# Mutating a nanobody against a primase C-terminal domain

The target is a DNA primase/nucleoside triphosphatase C-terminal domain-containing protein from Enterobacterales.

Target sequence: MQTFRDPMTARTLLQSQQNSDEALCIKRDADPTFDFCGYLEALPEPDGMYMGNANIIPRQPRLYLYHAYLVYMEAHGYRNALSLTMFGKGLSAMLKEYGLNYDKRRTNQGMQTNLALREESNADWLPKCDEPTAT

Starting nanobody, numbered sequentially along the chain: QVQLVESGGGLVQAGGTLKLSCAASGSISNILSMAWYRQAPGKQRELVASISSSGTTYYADSVKGRFTISKDNAENTLYLRMNSLKPEDTAVYYCKARLLTRYEFLNYWGQGTQVTVSS

A model of the two together, with the target as the first chain:
Amino acid sequence: MQTFRDPMTARTLLQSQQNSDEALCIKRDADPTFDFCGYLEALPEPDGMYMGNANIIPRQPRLYLYHAYLVYMEAHGYRNALSLTMFGKGLSAMLKEYGLNYDKRRTNQGMQTNLALREESNADWLPKCDEPTAT
Amino acid sequence: QVQLVESGGGLVQAGGTLKLSCAASGSISNILSMAWYRQAPGKQRELVASISSSGTTYYADSVKGRFTISKDNAENTLYLRMNSLKPEDTAVYYCKARLLTRYEFLNYWGQGTQVTVSS
């Protein structure tokens, strides 16, 4: 009995790895908020994007994470964007599935995360914003 | 624009020490953090160490205890002191500065400096 369990466990582990890859792909296809998180990278310190909120006008999706999320949802035609509260509650768990550690700190300018848009991603849903290189 | 110029690389024997420098110039008032990355041939660029404007540091596990990152704010120069060097530390080392502007976060990179550790 133990011998049968060991061979079946090895095959089950291999199938589980294949199923995990398929499950991750299915999650991205079915969950726009989870897909949005795939555009992110994690920094070692919370010197990434500010979280922001819907009351900050105008939107600055290259500065505020929540604004980037809303722009992503709108650009892809999704009408069911999470509230800031629900977006924030789910963020750590979603990032863990990508192998990313989530961190944040309070600052004078609001909550700042350790998250940034990945430089290699083709986030073509972001508005073009050529800021002067000298400030 | 921020310009970053690395120096201090070279050839060193295993167990040796090097000190890398990265001089920052230009519009540097908005720098949030600076970091050292490295890229060995055929590998992806990896974070080695970083320092925030508040002085908080981070080190990759592979270099912790051997490397020390520091910044001279008066000179706007980032340093990496590398002790107990190993052949696996051989790479091009890049300086990175992360800035906050009114509209976005920007990353600037230096040209890189070669570090070669012989056995």
């Amino acid at each position: 009995m133990q011998t049968f369990r060991d061979p079946m466990t090895a095959r089950t582990l291999l199938q589980s790895q294949q199923n995990s890859d398929e499950a991750l792909c299915i999650k991205r296809d079915a969950d726009p908020t989870f897909d949005f998180c795939g555009y992110l990278e994690a920094l070692p310190e919370p010197d990434g994007m500010y979280m922001g909120n819907a009351n900050i006008i105008p939107r600055q999706p290259r500065l505020y994470l929540y604004h980037a999320y809303l722009v992503y949802m709108e650009a892809h035609g999704y009408r069911n964007a999470l509230s800031l509260t629900m977006f924030g509650k789910g963020l750590s768990a979603m990032l863990k599935e990508y192998g990313l550690n989530y961190d944040k700190r309070r600052t004078n300018q609001g909550m700042q995360t350790n998250l940034a848009l990945r430089e290699e991603s083709n986030a073509d849903w972001l508005p073009k914003c050529d800021e002067p290189t000298a400030t | 624009q921020v310009q970053l110029v690395e120096s201090g690389g070279g050839l060193v024997q295993a167990g040796g020490t090097l000190k890398l420098s990265c001089a920052a110039s230009g519009s540097i008032s908005n720098i949030l953090s600076m970091a050292w990355y490295r890229q060995a041939p055929g590998k992806q660029r990896e974070l080695v160490a970083s320092i925030s404007s508040s002085g908080t540091t981070y080190y990759a596990d592979s270099v912790k205890g051997r490397f020390t990152i520091s910044k001279d704010n008066a000179e706007n120069t980032l340093y990496l002191r590398m002790n107990s060097l190993k052949p696996e530390d051989t790479a091009v080392y890049y300086c990175k500065a992360r800035l906050l502007t009114r509209y976005e976060f920007l990353n600037y990179w230096g040209q890189g400096t070669q570090v070669t550790v012989s056995s």

All structures and binding changes here are computed predictions, not measurements.

## 1. S33L+R98Y

Under S33L+R98Y, predicted binding is severely impaired compared with the starting nanobody, our reference. Binder S33 in CDR1 hydrogen-bonds to target D47, while R98 in CDR3 bonds to that residue's backbone and rests against target L43. Leucine cannot replace the serine's bond, which may matter, but the mutant has no reliable pose to inspect.

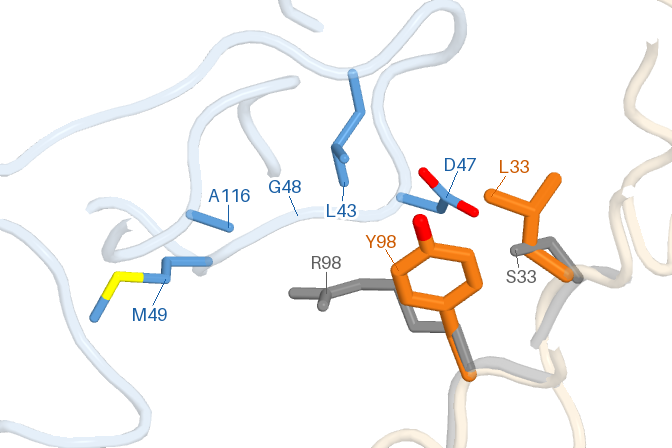
S33L+R98Y overlaid on the reference pose near target L43 and D47, with old side chains gray, new ones orange and target residues blue. Dashes in these pictures mark polar contacts in a single prediction; the discussion ignores those that don't recur across predictions.

## 2. S27V+L32Y

Were the binder to take on S27V+L32Y, the expected result would be a large loss of binding. In the reference's CDR1, S27 makes no lasting contact and L32 only grazes target D47. Such sparse contacts don't explain why the mutant fails to dock convincingly.

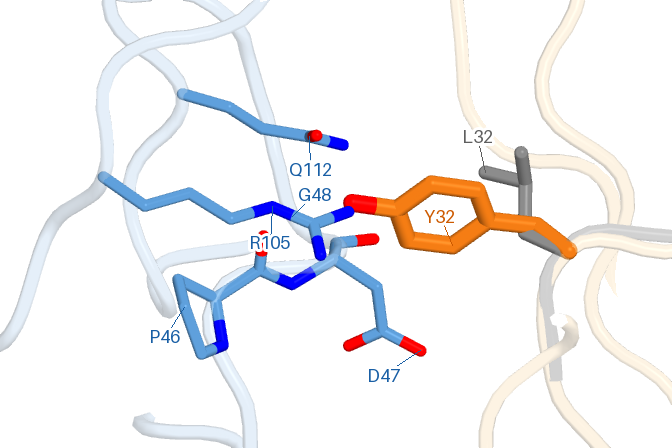
L32Y overlaid on the reference pose beside target P46, D47 and G48.

## 3. S27L+E104Y

What S27L+E104Y does to modelled binding is weaken it sharply. Binder E104 in CDR3 lies against target R62, though also near the like-charged E131. Tyrosine removes that repulsion, yet no dependable pose emerges. Perhaps an acid beside R62 is worth more, although the change at 27 clouds the comparison.

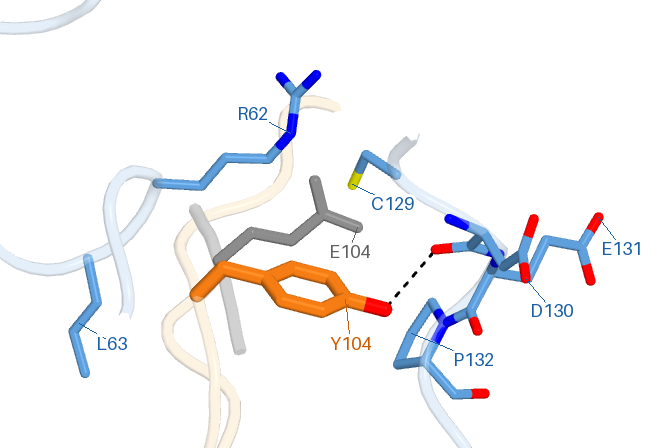
E104Y with target R62, C129, D130 and E131.

## 4. S50K+R98Y

S50K+R98Y modifies CDR2 and CDR3, and predicted affinity falls steeply. Binder S50 just brushes target P44, where a long, charged lysine may not fit. R98's backbone bond to target D47 is also given up, and the mutant's placement is too uncertain to separate the two effects.

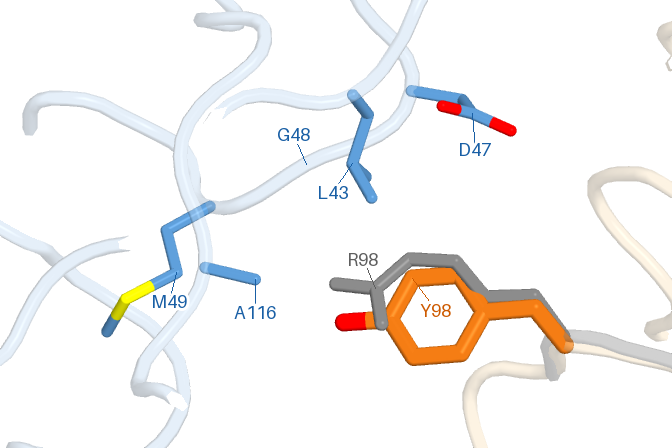
R98Y overlaid on the reference pose near target L43, D47 and A116.

## 5. L32Y+Y103N

With L32Y+Y103N, computed binding is badly impaired. Binder Y103 in CDR3 leans on target C129 and E131, and asparagine offers less surface. However, this is the second L32Y mutant without a credible pose, so added bulk in CDR1 is also a suspect.

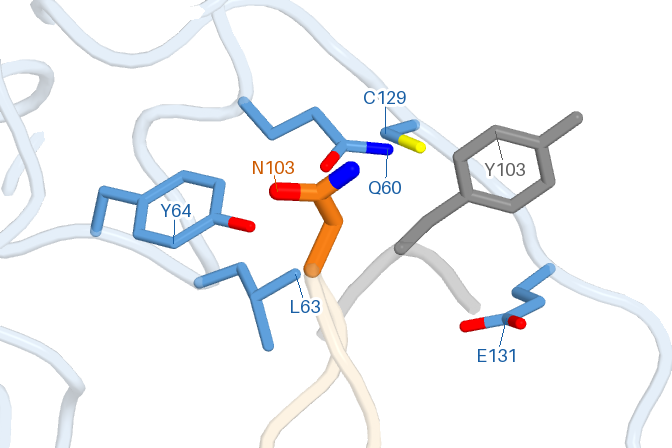
Y103N overlaid on the reference pose near target L63, C129 and E131.

## 6. T101N+F105N

Adopting T101N+F105N would bring a major predicted loss of binding. Binder T101 hardly reaches target L63, but F105 nestles among target G48, M49, Y50 and L63. A small polar amide seems a poor match for that largely nonpolar patch, and the complex is left unresolved.

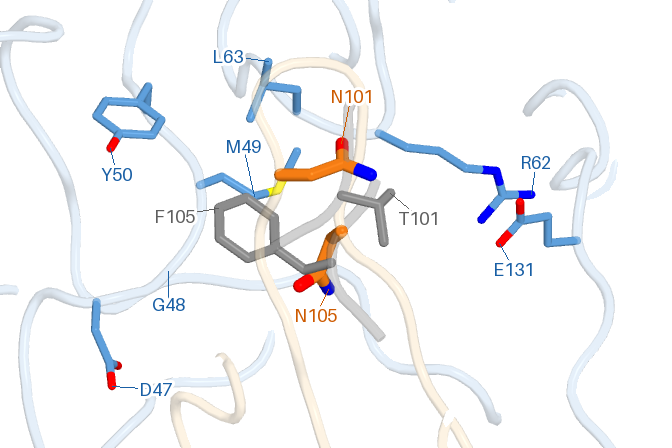
T101N+F105N with target G48, M49, Y50 and L63.

## 7. S50R+F105W

The expected effect of S50R+F105W is to weaken binding greatly, again without a trustworthy pose. Tryptophan keeps binder position 105 hydrophobic but may overfill the site by target M49. Arginine, like lysine before it, puts a long cation where a serine sat beside target P44.

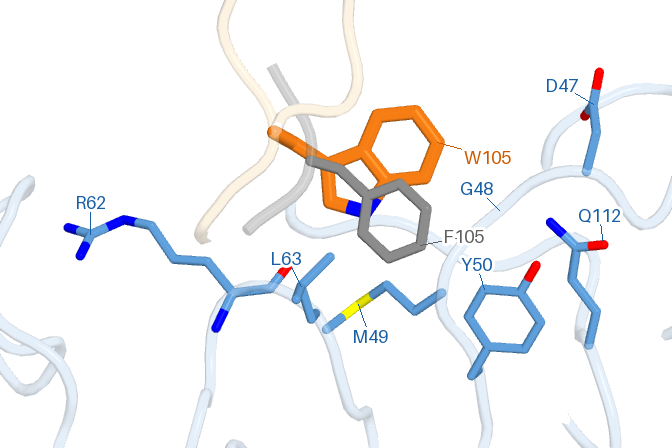
F105W among target G48, M49, Y50 and L63.

## 8. R98Y+Y103E

The binder takes on R98Y+Y103E, and its predicted affinity rises. Y98 gives up the bond to target D47 and lays its ring against target L43, G48 and A116. E103 leaves the old contacts with target C129 and E131 and only skims target Q60 and L63.

The pose shifts as well. Framework Y37 gains a hydrogen bond to target E41, and CDR2's S50 and S52 settle against target P44 and E45, while binder L47 and Y58 let go of P44. R98Y also appeared in mutants 1 and 4, so its value seems to depend on its partner. This mutant becomes the reference.

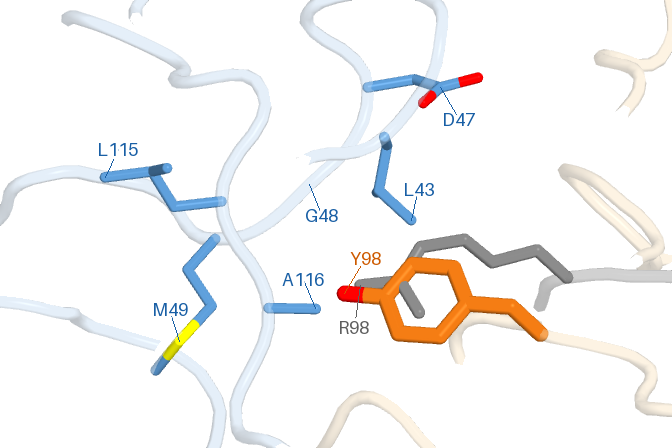
R98Y with target L43, G48 and A116.

## 9. S52F+L106Y

Modelled binding under S52F+L106Y is heavily impaired. Binder S52 now sits against target P44 and hydrogen-bonds to E45, while L106 in CDR3 covers target C129 and E131. Phenylalanine lacks the hydroxyl, and either ring could crowd its site, but no clear pose shows which.

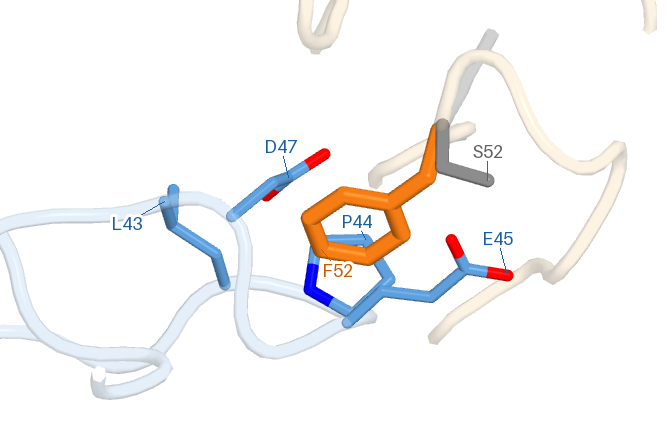
S52F overlaid on the reference pose beside target P44 and E45.

## 10. E103N+L106R

Were the binder to carry E103N+L106R, the predicted result would be better binding. R106 retains leucine's contacts with target C129 and E131 and adds a salt bridge to E131. N103 rests on target L63, which glutamate scarcely reached. Both mutations make CDR3 less negative, which plausibly suits this acidic stretch of target. The pair carries forward as the reference.

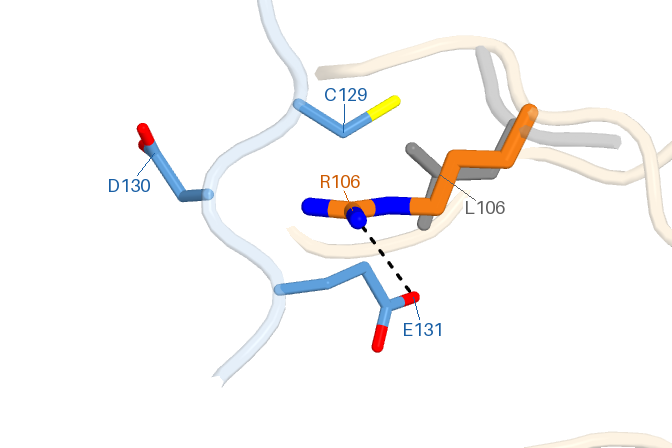
L106R with target C129, D130 and E131.

## 11. N103Y+E104Y

What N103Y+E104Y does to computed binding is weaken it drastically. The binder moves, and Y103 makes only glancing contact with target Q60 and L63. Y104 touches target R62 and C129 and escapes glutamate's repulsion from D130, but has no charge to complement R62. As in mutant 3, the acid looks worth keeping.

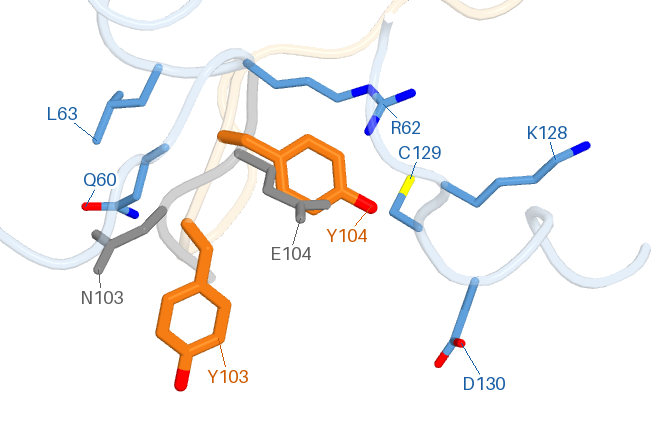
N103Y+E104Y with target Q60, R62, L63 and C129.

## 12. N103F+E104R

N103F+E104R alters the same two positions, and expected affinity plunges. The reference holds N103 against target L63 and E104 against target R62, whereas the mutant finds no settled arrangement. Arginine at 104 would face another arginine, a likely source of repulsion.

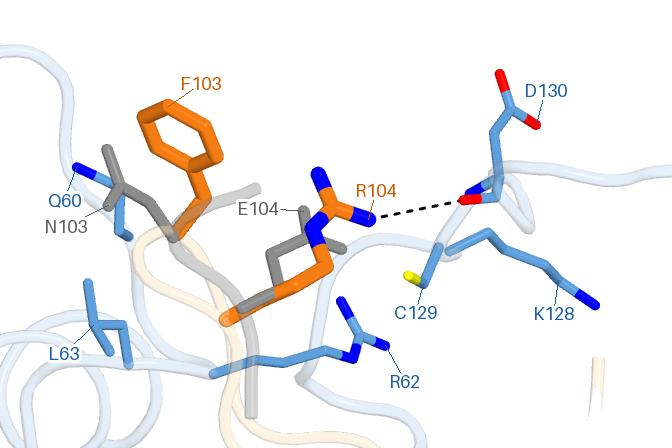
N103F+E104R with target R62, L63 and D130.

## 13. R106E+Y108S

Predicted binding under R106E+Y108S is far poorer. E106 still touches target C129 but loses the salt bridge to E131, and S108 loses tyrosine's faint contact with that residue. The pose shifts, and binder N103 leaves target L63. Another acid near target D130 and E131 is probably unwelcome.

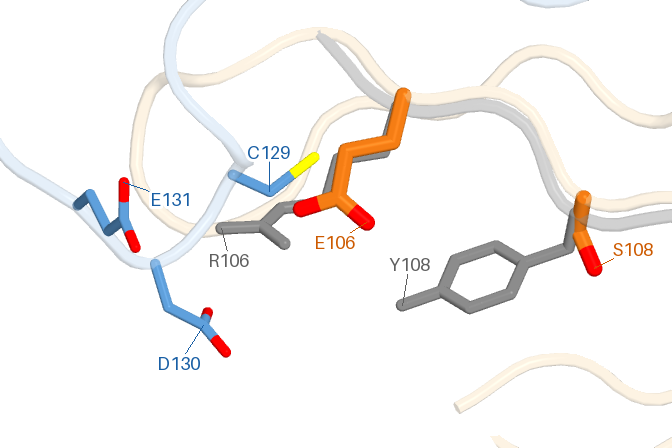
R106E+Y108S with target C129, D130 and E131.

## 14. F105Y+N107R

Introducing F105Y+N107R would mean a large modelled loss of binding. Binder F105 fills the patch around target M49 while its backbone hydrogen-bonds to target R62, and N107 lies against target E119. Tyrosine's hydroxyl may suit that patch poorly. Arginine might have paired with E119, but no convincing pose supports the idea.

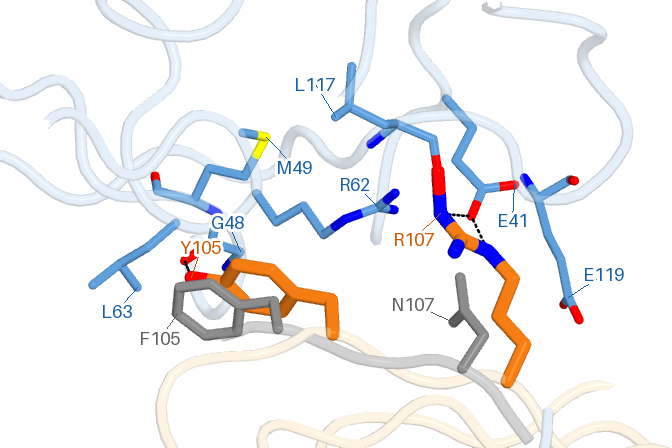
F105Y+N107R with target M49, R62 and E119.

## 15. R102P+F105L

The predicted effect of R102P+F105L is to strengthen binding. L105 keeps target G48, M49 and the backbone-to-backbone bond with R62, and exchanges target Y50 and L63 for A116. Binder position 102 remains peripheral, going from a light touch on target D130 to one on Q60 and L63, though proline may stiffen CDR3.

The binder shifts, bringing L32 against target D47. Y98 leaves target G48 and hydrogen-bonds to E41, while N103 comes off target L63. Neither mutation can take sole credit, and both enter the reference.

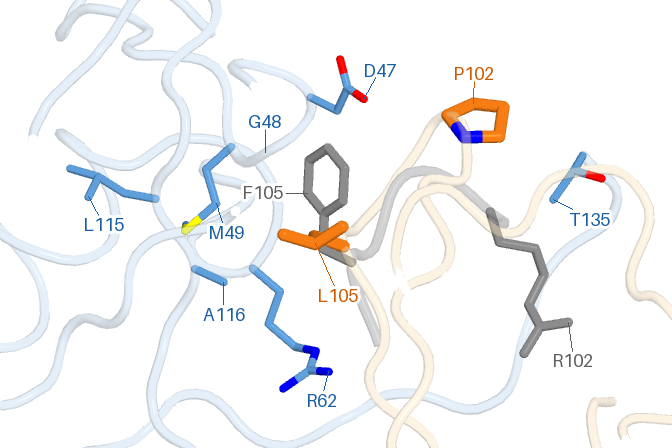
R102P+F105L with target G48, M49, R62 and A116.

## 16. S52V+L105V

With S52V+L105V in the binder, computed affinity drops sharply and the pose becomes uncertain. Valine at 52 cannot supply serine's hydrogen bond to target E45. At 105, it may be too short to reach target G48, M49 and A116 as leucine does.

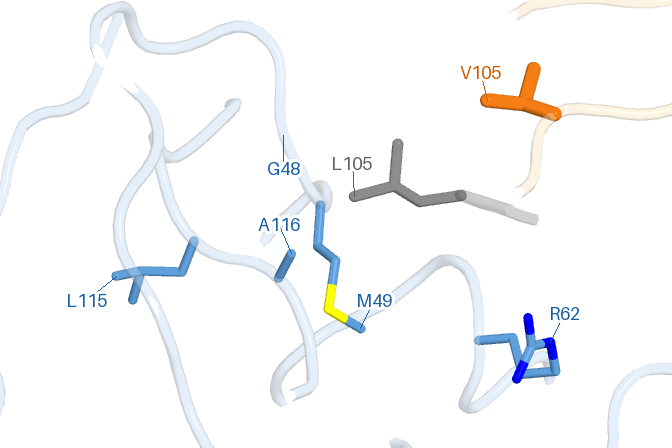
L105V overlaid on the reference pose near target G48, M49 and A116.

## 17. L32T+R106I

Under L32T+R106I, predicted binding improves. In the reference, R106 has lost its salt bridge and only grazes target R62, C129 and D130. Isoleucine restores close contact with target C129 and E131, suggesting that fit here can matter more than charge. T32 stays against target D47, and the backbones of target D130 and binder L105 gain hydrogen bonds to binder E104 and target R62, respectively. Both mutations are kept.

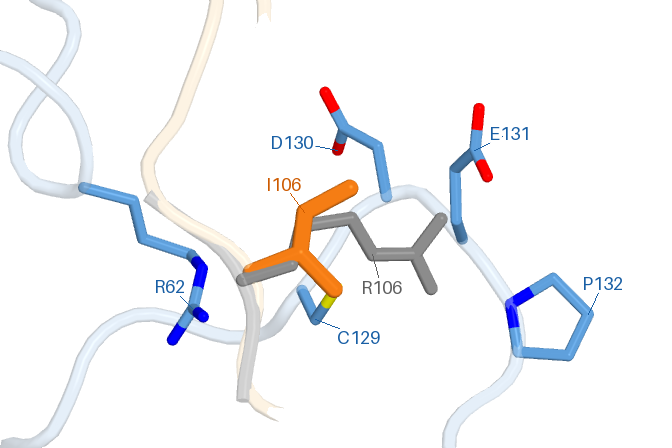
R106I with target C129, D130 and E131.

## What the target wants

The best design is mutant 17, which carries L32T+R98Y+R102P+Y103N+F105L+L106I. It has a confidently modelled interface and is predicted to bind far better than the starting nanobody.

Final sequence: QVQLVESGGGLVQAGGTLKLSCAASGSISNITSMAWYRQAPGKQRELVASISSSGTTYYADSVKGRFTISKDNAENTLYLRMNSLKPEDTAVYYCKAYLLTPNELINYWGQGTQVTVSS

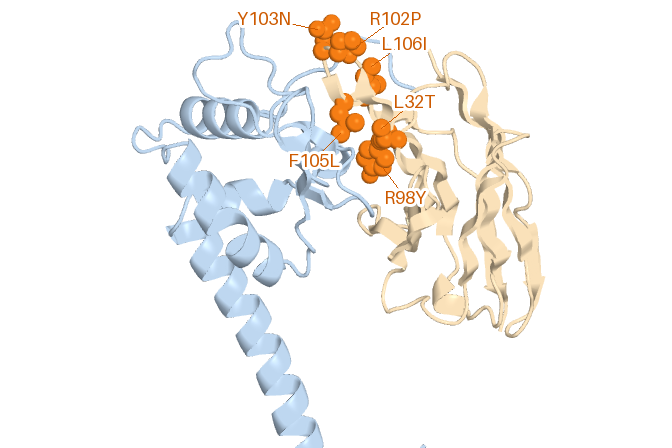
The final complex, with the target pale blue, the binder pale orange and side chains that differ from the start shown as orange spheres.

The predictions favor a CDR3 with well-fitted hydrophobic side chains: Y98 against target L43 and A116, L100 on target Y50, L105 on target G48, M49 and A116, and I106 on target C129 and E131. Polar residues surround them. Binder Y37 and Y98 hydrogen-bond to target E41, and K96 forms salt bridges with target E41 and E120. Binder N103, N107 and Y108 bond to target Q60, E119 and E131, respectively, and E104 pairs with target R62.

Outside CDR3, the predictions favor small hydroxyl-bearing residues: binder S50, S52, S54 and T56 along target P44 and E45, and T32 beside target D47.

They disfavor tyrosine at binder position 32, long cations at 50, and replacing S52 or E104. At 105, asparagine, valine, tyrosine and tryptophan all appear in poor mutants, as do glutamate and tyrosine at 106. Every mutation was tested with a partner, so these preferences are inferences, and as R98Y and Y103N show, the same substitution can fare differently in different company.